Biochemist: A tyrosine on one target helix meets loops from both chains of this antibody Fv. The target is a DUF1870 domain-containing protein from Halomonadaceae.

Target: MNAKELQALRKMLMLDVSEAAEIIGGVSKRSWQYWEAGRSPVPDDVEDKMLGLLTQRQYLMDEIEAKLDKEGDTISVPFYVHHAEFSEANPGKGILPWRISQSVAAELYANNLVNLK

Starting antibody: VH: EVQLVQSGAEVKKPGSSVKVSCKASGGSFRHSAISWVRQAPGQGLEWMGVIYIVLDYTNYAQKFQGRVTITADESTSTAYMELSSLRSEDTAVYYCARRYIESLYFQYWGQGTLVTVSS VL: NFMLTQPHSVSESPGKTVTISCTRSSGAFARKRLQWYQQRPGSAPTTVIYEANKRPSGVPDRFSGSIDSSSNSASLTISGLKTEDEADYYCQSYDAFLWVTVFGGGTKLTVL

Predicted complex (target, then binder):
Amino acid sequence: MNAKELQALRKMLMLDVSEAAEIIGGVSKRSWQYWEAGRSPVPDDVEDKMLGLLTQRQYLMDEIEAKLDKEGDTISVPFYVHHAEFSEANPGKGILPWRISQSVAAELYANNLVNLK
Amino acid sequence: EVQLVQSGAEVKKPGSSVKVSCKASGGSFRHSAISWVRQAPGQGLEWMGVIYIVLDYTNYAQKFQGRVTITADESTSTAYMELSSLRSEDTAVYYCARRYIESLYFQYWGQGTLVTVSS
Amino acid sequence: NFMLTQPHSVSESPGKTVTISCTRSSGAFARKRLQWYQQRPGSAPTTVIYEANKRPSGVPDRFSGSIDSSSNSASLTISGLKTEDEADYYCQSYDAFLWVTVFGGGTKLTVL
């Protein structure tokens, strides 16, 4: 994984730099920025984590697509602007499921497949 | 060959805690999700939670939130489940179950650990 | 999240065919998220069907699975029933929004 691929995936996952640095990298925001700038190589364990998140993202895409096929019309999917709202509705769930849910909802809305609620 | 070997049976008093271990051999421990599933006598399978090893992310069933802690040690390829504030209803066989993160089915199961909670 | 409902028990004679149902309470099944496990007395579960209709190596082809989208249900079918098939059977799915696993209540298969 090169620097541009890391940044592209982080943005597609809707992770901000501080979240990615802490949760994925286990590093400071500055260290993560060096990876995205191409000043340091992306560690293999960071690549592994990013690819693991893409797998979880695909599972949620598949779930919502199955619901769309069953219902035959556009559906509404939840979009929690803030993690606190997500956590209140889904106790004990962390940042990663929240950000994956936003990423998928945004893509499907942009493709006119869902409404956000 | 992939194997999951669990720690031995335990007898506990109400209000105490139990910690069950699950040692994995073979395959990629790092790319695994290890779930804990319990089965009370004569009852069905009850999912308790999971650790996604590579993601270092834990998730618990709402029923166990606040009482269960799932951890892993990559250096020993061992996952752990700790259940606190034990009650007689927690008497069950506790299984660890392993899937790879790219799969949603449990390919490998531990032999089970009987935890008995009695006064 | 959703629930998976199975009949408590089913029975059938050796050589016959049995079908065990698994109904999802809300949402829809995606094929990758439907598994079936067999549990014999005193043993850990083993996978007999994954991804709705696939068999792991070593599972006989008399085990098959399907999904019916109109009833939001899945089925495990065992043909040529043998006495060794007497076990508890569990369906399992995954809630991809919450990242949690869901098991059905289990079905006791008796071979008479």
């Amino acid at each position: 994984m090169n620097a541009k691929e890391l940044q592209a995936l982080r943005k597609m996952l809707m992770l901000d730099v501080s979240e990615a640095a802490e949760i994925i990298g286990g590093v400071s925001k500055r260290s993560w920025q060096y990876w995205e700038a191409g000043r340091s190589p992306v560690p293999d364990d960071v690549e592994d984590k990013m690819l693991g998140l893409l797998t979880q993202r695909q599972y949620l895409m598949d779930e919502i697509e199955a619901k769309l096929d069953k219902e035959g019309d556009t559906i509404s999917v939840p979009f929690y602007v803030h993690h606190a709202e997500f956590s209140e509705a889904n106790p004990g769930k962390g940042i990663l499921p929240w950000r994956i849910s936003q990423s998928v909802a945004a893509e499907l809305y942009a493709n006119n497949l869902v409404n956000l609620k | 060959e992939v194997q999951l070997v669990q720690s031995g049976a335990e007898v506990k008093k109400p209000g105490s805690s139990v910690k069950v271990s699950c040692k994995a051999s073979g395959g990629s421990f790092r790319h695994s999700a290890i779930s804990w599933v319990r089965q009370a006598p004569g009852q069905g399978l009850e999912w308790m939670g999971v650790i996604y090893i590579v993601l270092d992310y834990t998730n618990y069933a709402q029923k166990f939130q606040g009482r269960v802690t799932i951890t892993a040690d990559e250096s020993t390829s061992t996952a752990y489940m700790e259940l606190s504030s034990l009650r007689s209803e927690d008497t069950a066989v506790y299984y660890c179950a392993r899937r790879y993160i790219e799969s949603l089915y449990f390919q490998y199961w531990g032999q089970g650990t009987l935890v008995t909670v009695s006064s | 999240n959703f629930m998976l409902t199975q009949p408590h028990s089913v029975s059938e004679s050796p050589g016959k065919t049995v079908t065990i149902s698994c109904t999802r309470s809300s949402g829809a099944f995606a094929r990758k998220r439907l598994q079936w496990y067999q549990q014999r007395p005193g043993s850990a579960p083993t996978t007999v069907i994954y991804e709705a209709n696939k068999r792991p190596s070593g599972v006989p082809d008399r085990f098959s699975g399907s999904i019916d989208s109109s009833s939001n249900s899945a089925s495990l079918t065992i043909s040529g029933l043998k006495t060794e098939d007497e076990a508890d059977y569990y369906c399992q799915s995954y809630d991809a929004f919450l990242w949690v696993t869901v098991f059905g209540g289990g079905t006791k298969l008796t071979v008479l």

Structural biologist: Every structure and binding effect we discuss is predicted, not measured. HC and LC mark heavy- and light-chain residues, numbered sequentially along each chain; unprefixed residues are the target's.

Biochemist: Take HC N59Y/S103W/L104F with LC A28I. HC N59 hydrogen-bonds to K93, HC S103 and HC L104 meet that tyrosine, Y59, and LC A28 touches A66 and K70.

Structural biologist: This mutant is far less likely to bind, by the model, and has no reliable pose. Every edit adds bulk, so crowding is plausible.

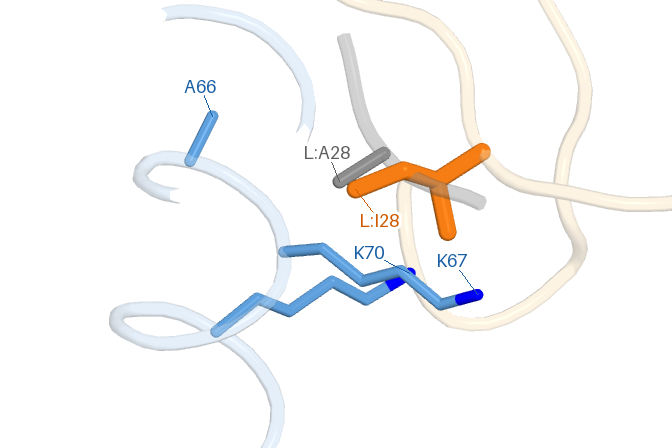
LC A28I beside A66, K67 and K70, with the old side chain gray, the new orange and target residues blue. Only one of the repeated predictions is pictured each time, with dashes for its possible hydrogen bonds; the discussion ignores those that don't recur across predictions.

Biochemist: And HC Y57F/E102S? The tyrosine hydrogen-bonds to G94's backbone and touches L96 and P97; the glutamate's backbone bonds to Y59.

Structural biologist: Expect a far weaker binder. No dependable placement emerges. Losing the tyrosine hydroxyl may contribute, but neither edit is isolated.

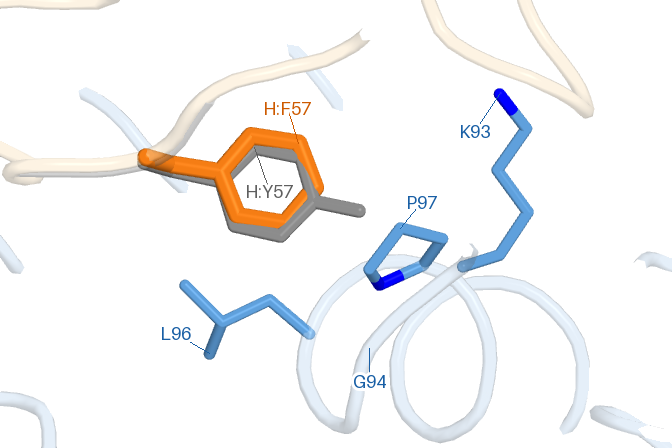
HC Y57F near G94, L96 and P97.

Biochemist: What about HC A33V/Y57F/I101L with LC A28S? HC A33 has no steady contact, and HC I101's backbone bonds to Y59.

Structural biologist: Predicted binding is about unchanged, so the start remains the working design. HC F57 loses the G94 bond, HC L101 adds G52, and LC S28 leaves K70. The hydroxyl seems dispensable here, or its loss is offset.

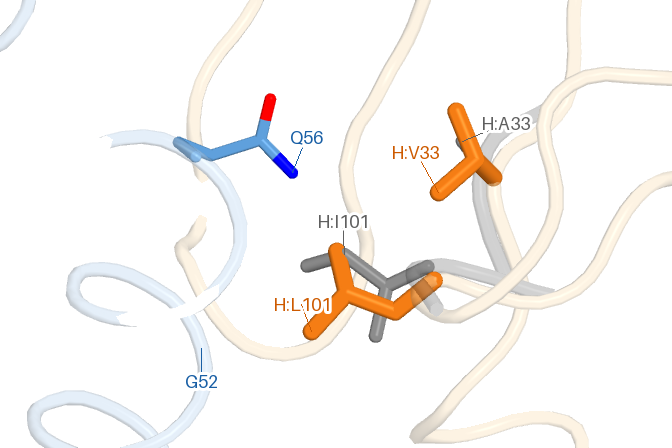
HC I101L and HC A33V with G52 and Q56.

Biochemist: HC L104E with LC D95K? The leucine lies against Y59, and the aspartate sits near the similarly charged E63.

Structural biologist: By the model, binding is much less likely, with no trustworthy pose. Putting charge against Y59's ring may cost more than relieving repulsion gains, or lysine may not fit.

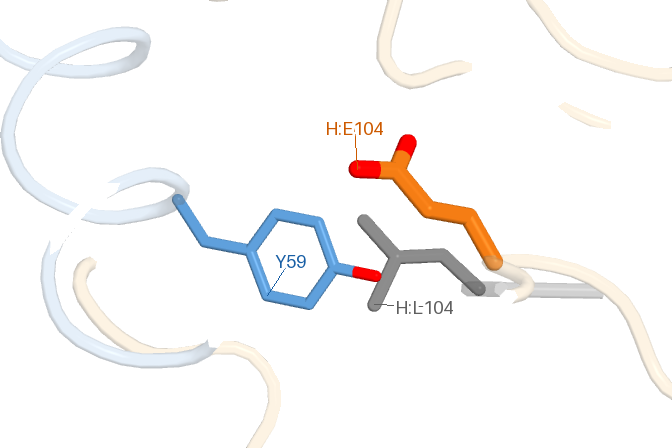
HC L104E beside Y59, overlaid on the earlier design's pose.

Biochemist: Then HC S103M with LC D95S, changing that aspartate and a serine whose backbone bonds to Y59?

Structural biologist: It is about as likely to bind, by the model, and isn't kept. HC M103 retains the bond, which needs no side chain. LC S95 only grazes E63, and LC R33 loses its E63 salt bridge.

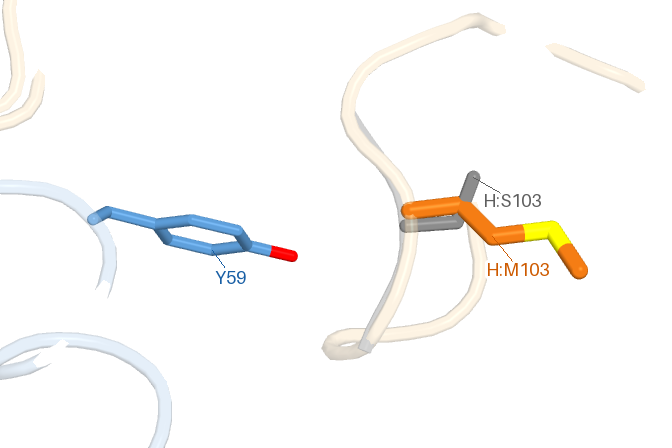
HC S103M beside Y59.

Biochemist: How about HC T58A with LC A30S? The threonine has no steady contact; the alanine brushes D62 and A66.

Structural biologist: This is expected to be a stronger binder and becomes the working design. LC S30 merely brushes A66, and LC R33's salt bridge disappears. The contacts don't explain the gain.

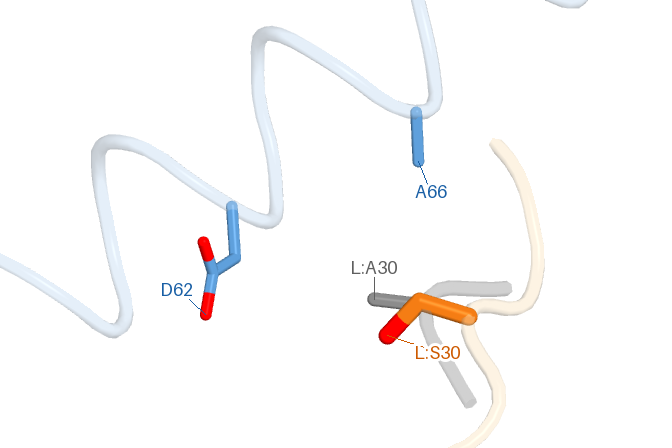
LC A30S near D62 and A66.

Biochemist: And LC R31S/R33N? LC R31 has no stable partner, while LC R33 bonds to Y59's backbone and leans on E63.

Structural biologist: The mutant is far more likely to bind, by the model, so both edits stay. Neither new residue holds the target steadily, but LC S30 now rests on D62. Perhaps shedding long arginines lets the loop settle.

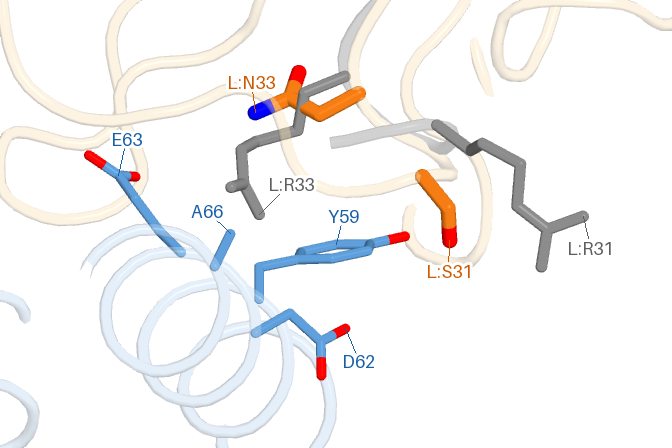
LC R31S/R33N with Y59, D62, E63 and A66.

Biochemist: LC A96V/F97V? The alanine touches Y59 and L60 and bonds through its backbone to E63; the phenylalanine reaches P78, F86 and S101.

Structural biologist: A much weaker binder is expected. LC V96 keeps its packing but loses the bond, and LC V97 only skims the surface, probably too short to replace the ring.

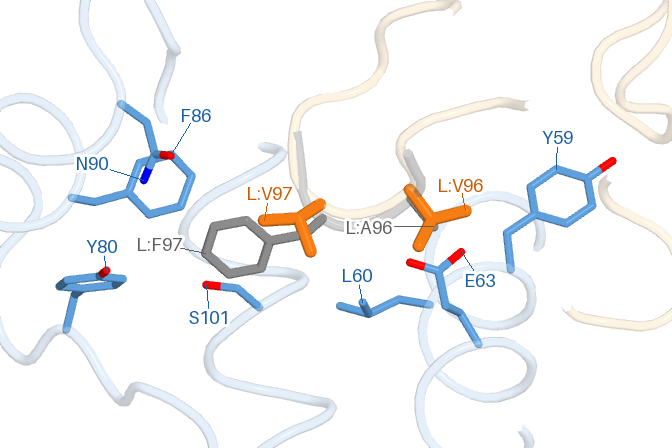
LC A96V/F97V among Y59, L60, E63, F86 and S101.

Biochemist: Consider HC Y52S with LC Y94H/L98D/W99Y. HC Y52 grazes Q56, LC Y94 bonds to Q56 and touches Y59, LC L98 meets N90 and K93, and LC W99 spans Q56, L96, P97 and I100.

Structural biologist: Binding becomes far less likely, by the model. LC D98 gains a K93 salt bridge, but LC H94 disengages and LC Y99 keeps only Q56. Lost hydrophobic packing probably outweighs the charge pair.

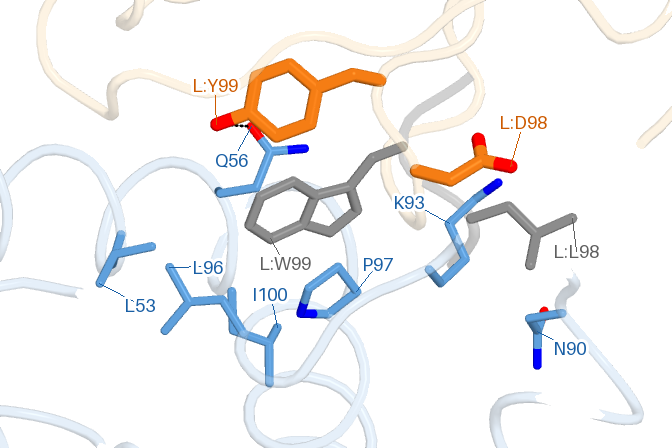
LC L98D/W99Y near Q56, K93, L96, P97 and I100.

Biochemist: What of HC H31F/A33V with LC S30F/N53K? HC H31 grazes D48 and LC S30 touches D62; the others lack steady contacts.

Structural biologist: It is expected to be a stronger binder, and all these edits join the working design. HC F31 rests against D48, while LC F30 covers Y59, D62 and E63. The rings plausibly bury more helix surface, though neither earns separate credit.

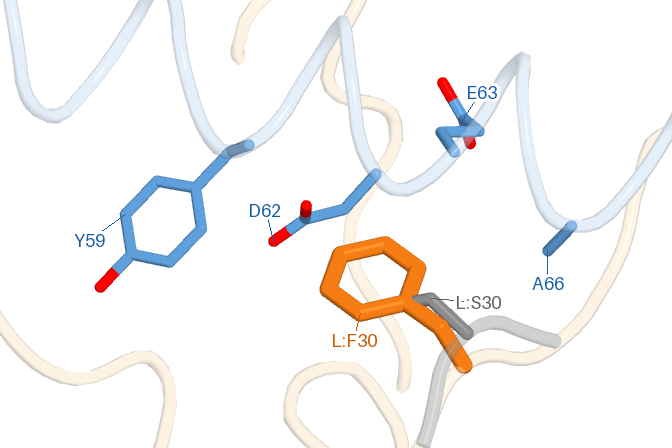
LC S30F with Y59, D62, E63 and A66.

Biochemist: HC Y57L with LC L98Y? The tyrosine holds G94 and P97; the leucine, N90 and K93.

Structural biologist: That is much less likely to bind, by the model. LC Y98 adds F86, but HC L57 touches only L96. Losing both ring and hydrogen bond there may dominate.

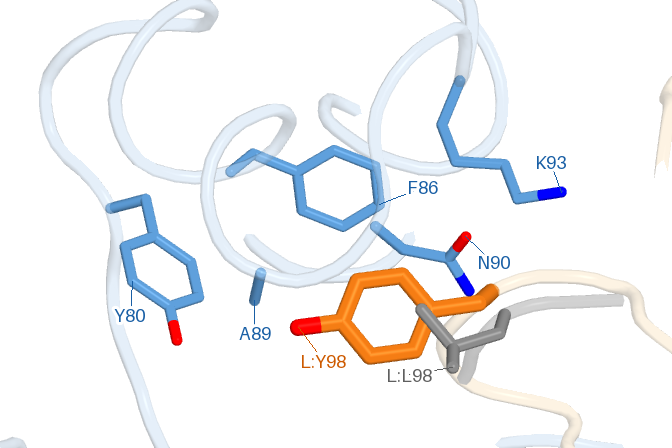
LC L98Y near F86, N90 and K93.

Biochemist: And HC L104Y with LC F30Y? Both old residues contact Y59.

Structural biologist: The expectation is a weaker binder. HC Y104 still touches Y59, while LC Y30 trades packing against Y59 for a bond to its backbone. LC Y94 also loses its Y59 packing, suggesting the larger residues disturb a close fit.

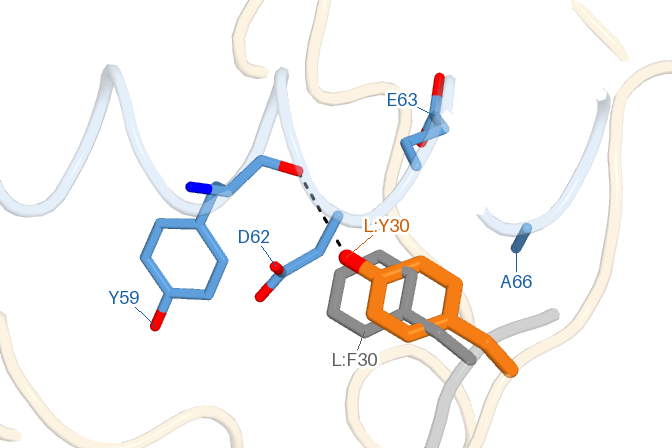
LC F30Y with Y59, D62, E63 and A66.

Biochemist: HC Y57I with LC D95R, replacing G94's partner and the aspartate near E63?

Structural biologist: By the model, this mutant is far less likely to bind, and its pose is unresolved. Losing the ring or accommodating arginine could each be responsible.

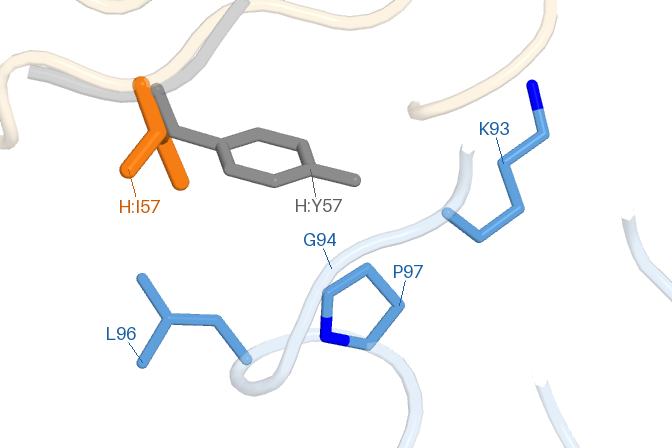
HC Y57I near G94, L96 and P97, overlaid on the earlier design's pose.

Biochemist: What about HC F31K/Y57L with LC A96Y/W99L? The old HC residues touch D48, G94 and P97; the LC pair's contacts include Y59, E63, L96 and I100.

Structural biologist: Expect a much weaker binder. No convincing arrangement appears. Removing aromatic packing while forcing tyrosine into an alanine's space could spoil the fit.

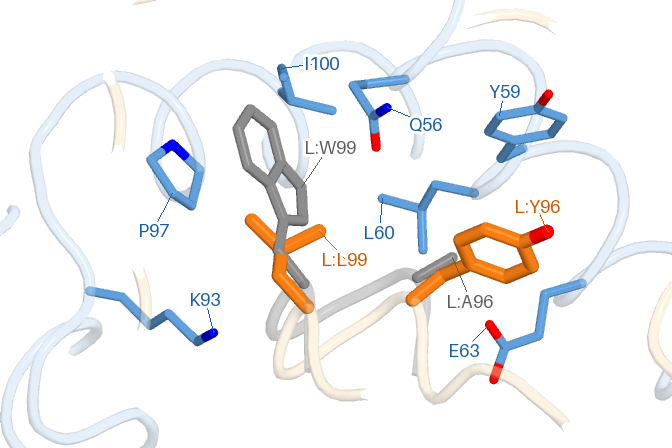
LC A96Y/W99L among Q56, Y59, L60, E63, P97 and I100.

Biochemist: HC F31R/Y57F, changing the rings against D48 and G94?

Structural biologist: It is less likely to bind, by the model. HC R31 makes no steady contact despite D48's opposite charge, and HC F57 touches L96 and P97 without bonding to G94. Since an earlier mutant tolerates HC Y57F, losing HC F31 may matter more.

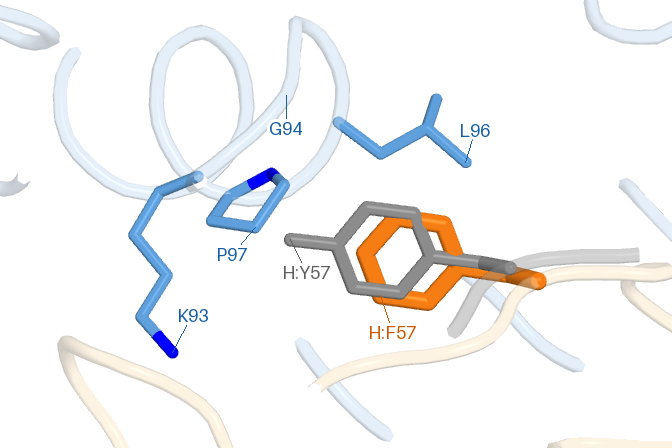
HC Y57F with K93, G94, L96 and P97.

Biochemist: And HC F31I/L104V, where the old residues lie against D48 and Y59, respectively?

Structural biologist: A weaker binder is expected. HC I31 loses D48. HC V104 still touches Y59, but HC E102 and LC F30 let go of it. Shorter, branched side chains may fill these sites less well.

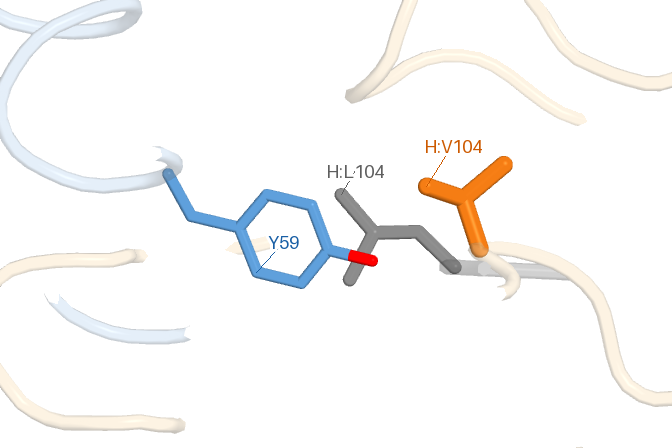
HC L104V beside Y59.

Biochemist: Which design comes out best overall?

Structural biologist: The one carrying HC H31F/A33V/T58A and LC A30F/R31S/R33N/N53K. It is expected to be a far stronger binder than the start, with a confidently modelled interface.

Its sequence: VH: EVQLVQSGAEVKKPGSSVKVSCKASGGSFRFSVISWVRQAPGQGLEWMGVIYIVLDYANYAQKFQGRVTITADESTSTAYMELSSLRSEDTAVYYCARRYIESLYFQYWGQGTLVTVSS VL: NFMLTQPHSVSESPGKTVTISCTRSSGAFFSKNLQWYQQRPGSAPTTVIYEAKKRPSGVPDRFSGSIDSSSNSASLTISGLKTEDEADYYCQSYDAFLWVTVFGGGTKLTVL

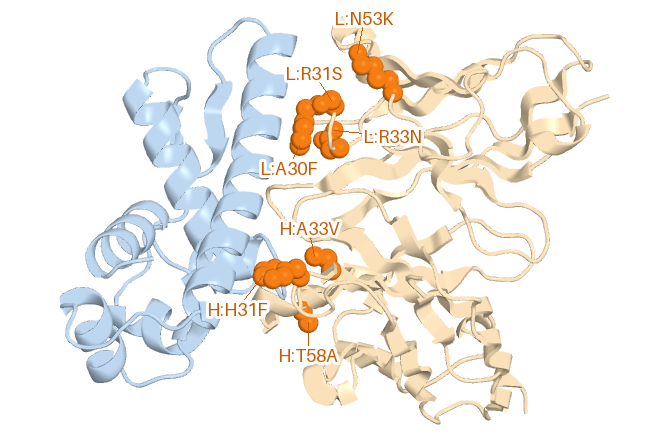
The final complex, target pale blue and binder pale orange, with side chains differing from the start as orange spheres.

Biochemist: So what does this target want?

Structural biologist: The predictions favor surrounding Y59 with HC L104, LC F30, LC Y94 and a small LC A96, plus backbone bonds from HC E102 and HC S103. They favor large aromatics on the hydrophobic patches: LC F97 at P78 and F86, and LC W99 at L96, P97 and I100. HC Y57 suits G94 and P97, HC F31 suits D48, and small polar residues suit LC positions 31 and 33.

They disfavor shrinking those aromatics, crowding Y59, or adding charges simply to complement nearby ones. Because the edits come in groups, each single-position preference remains an inference.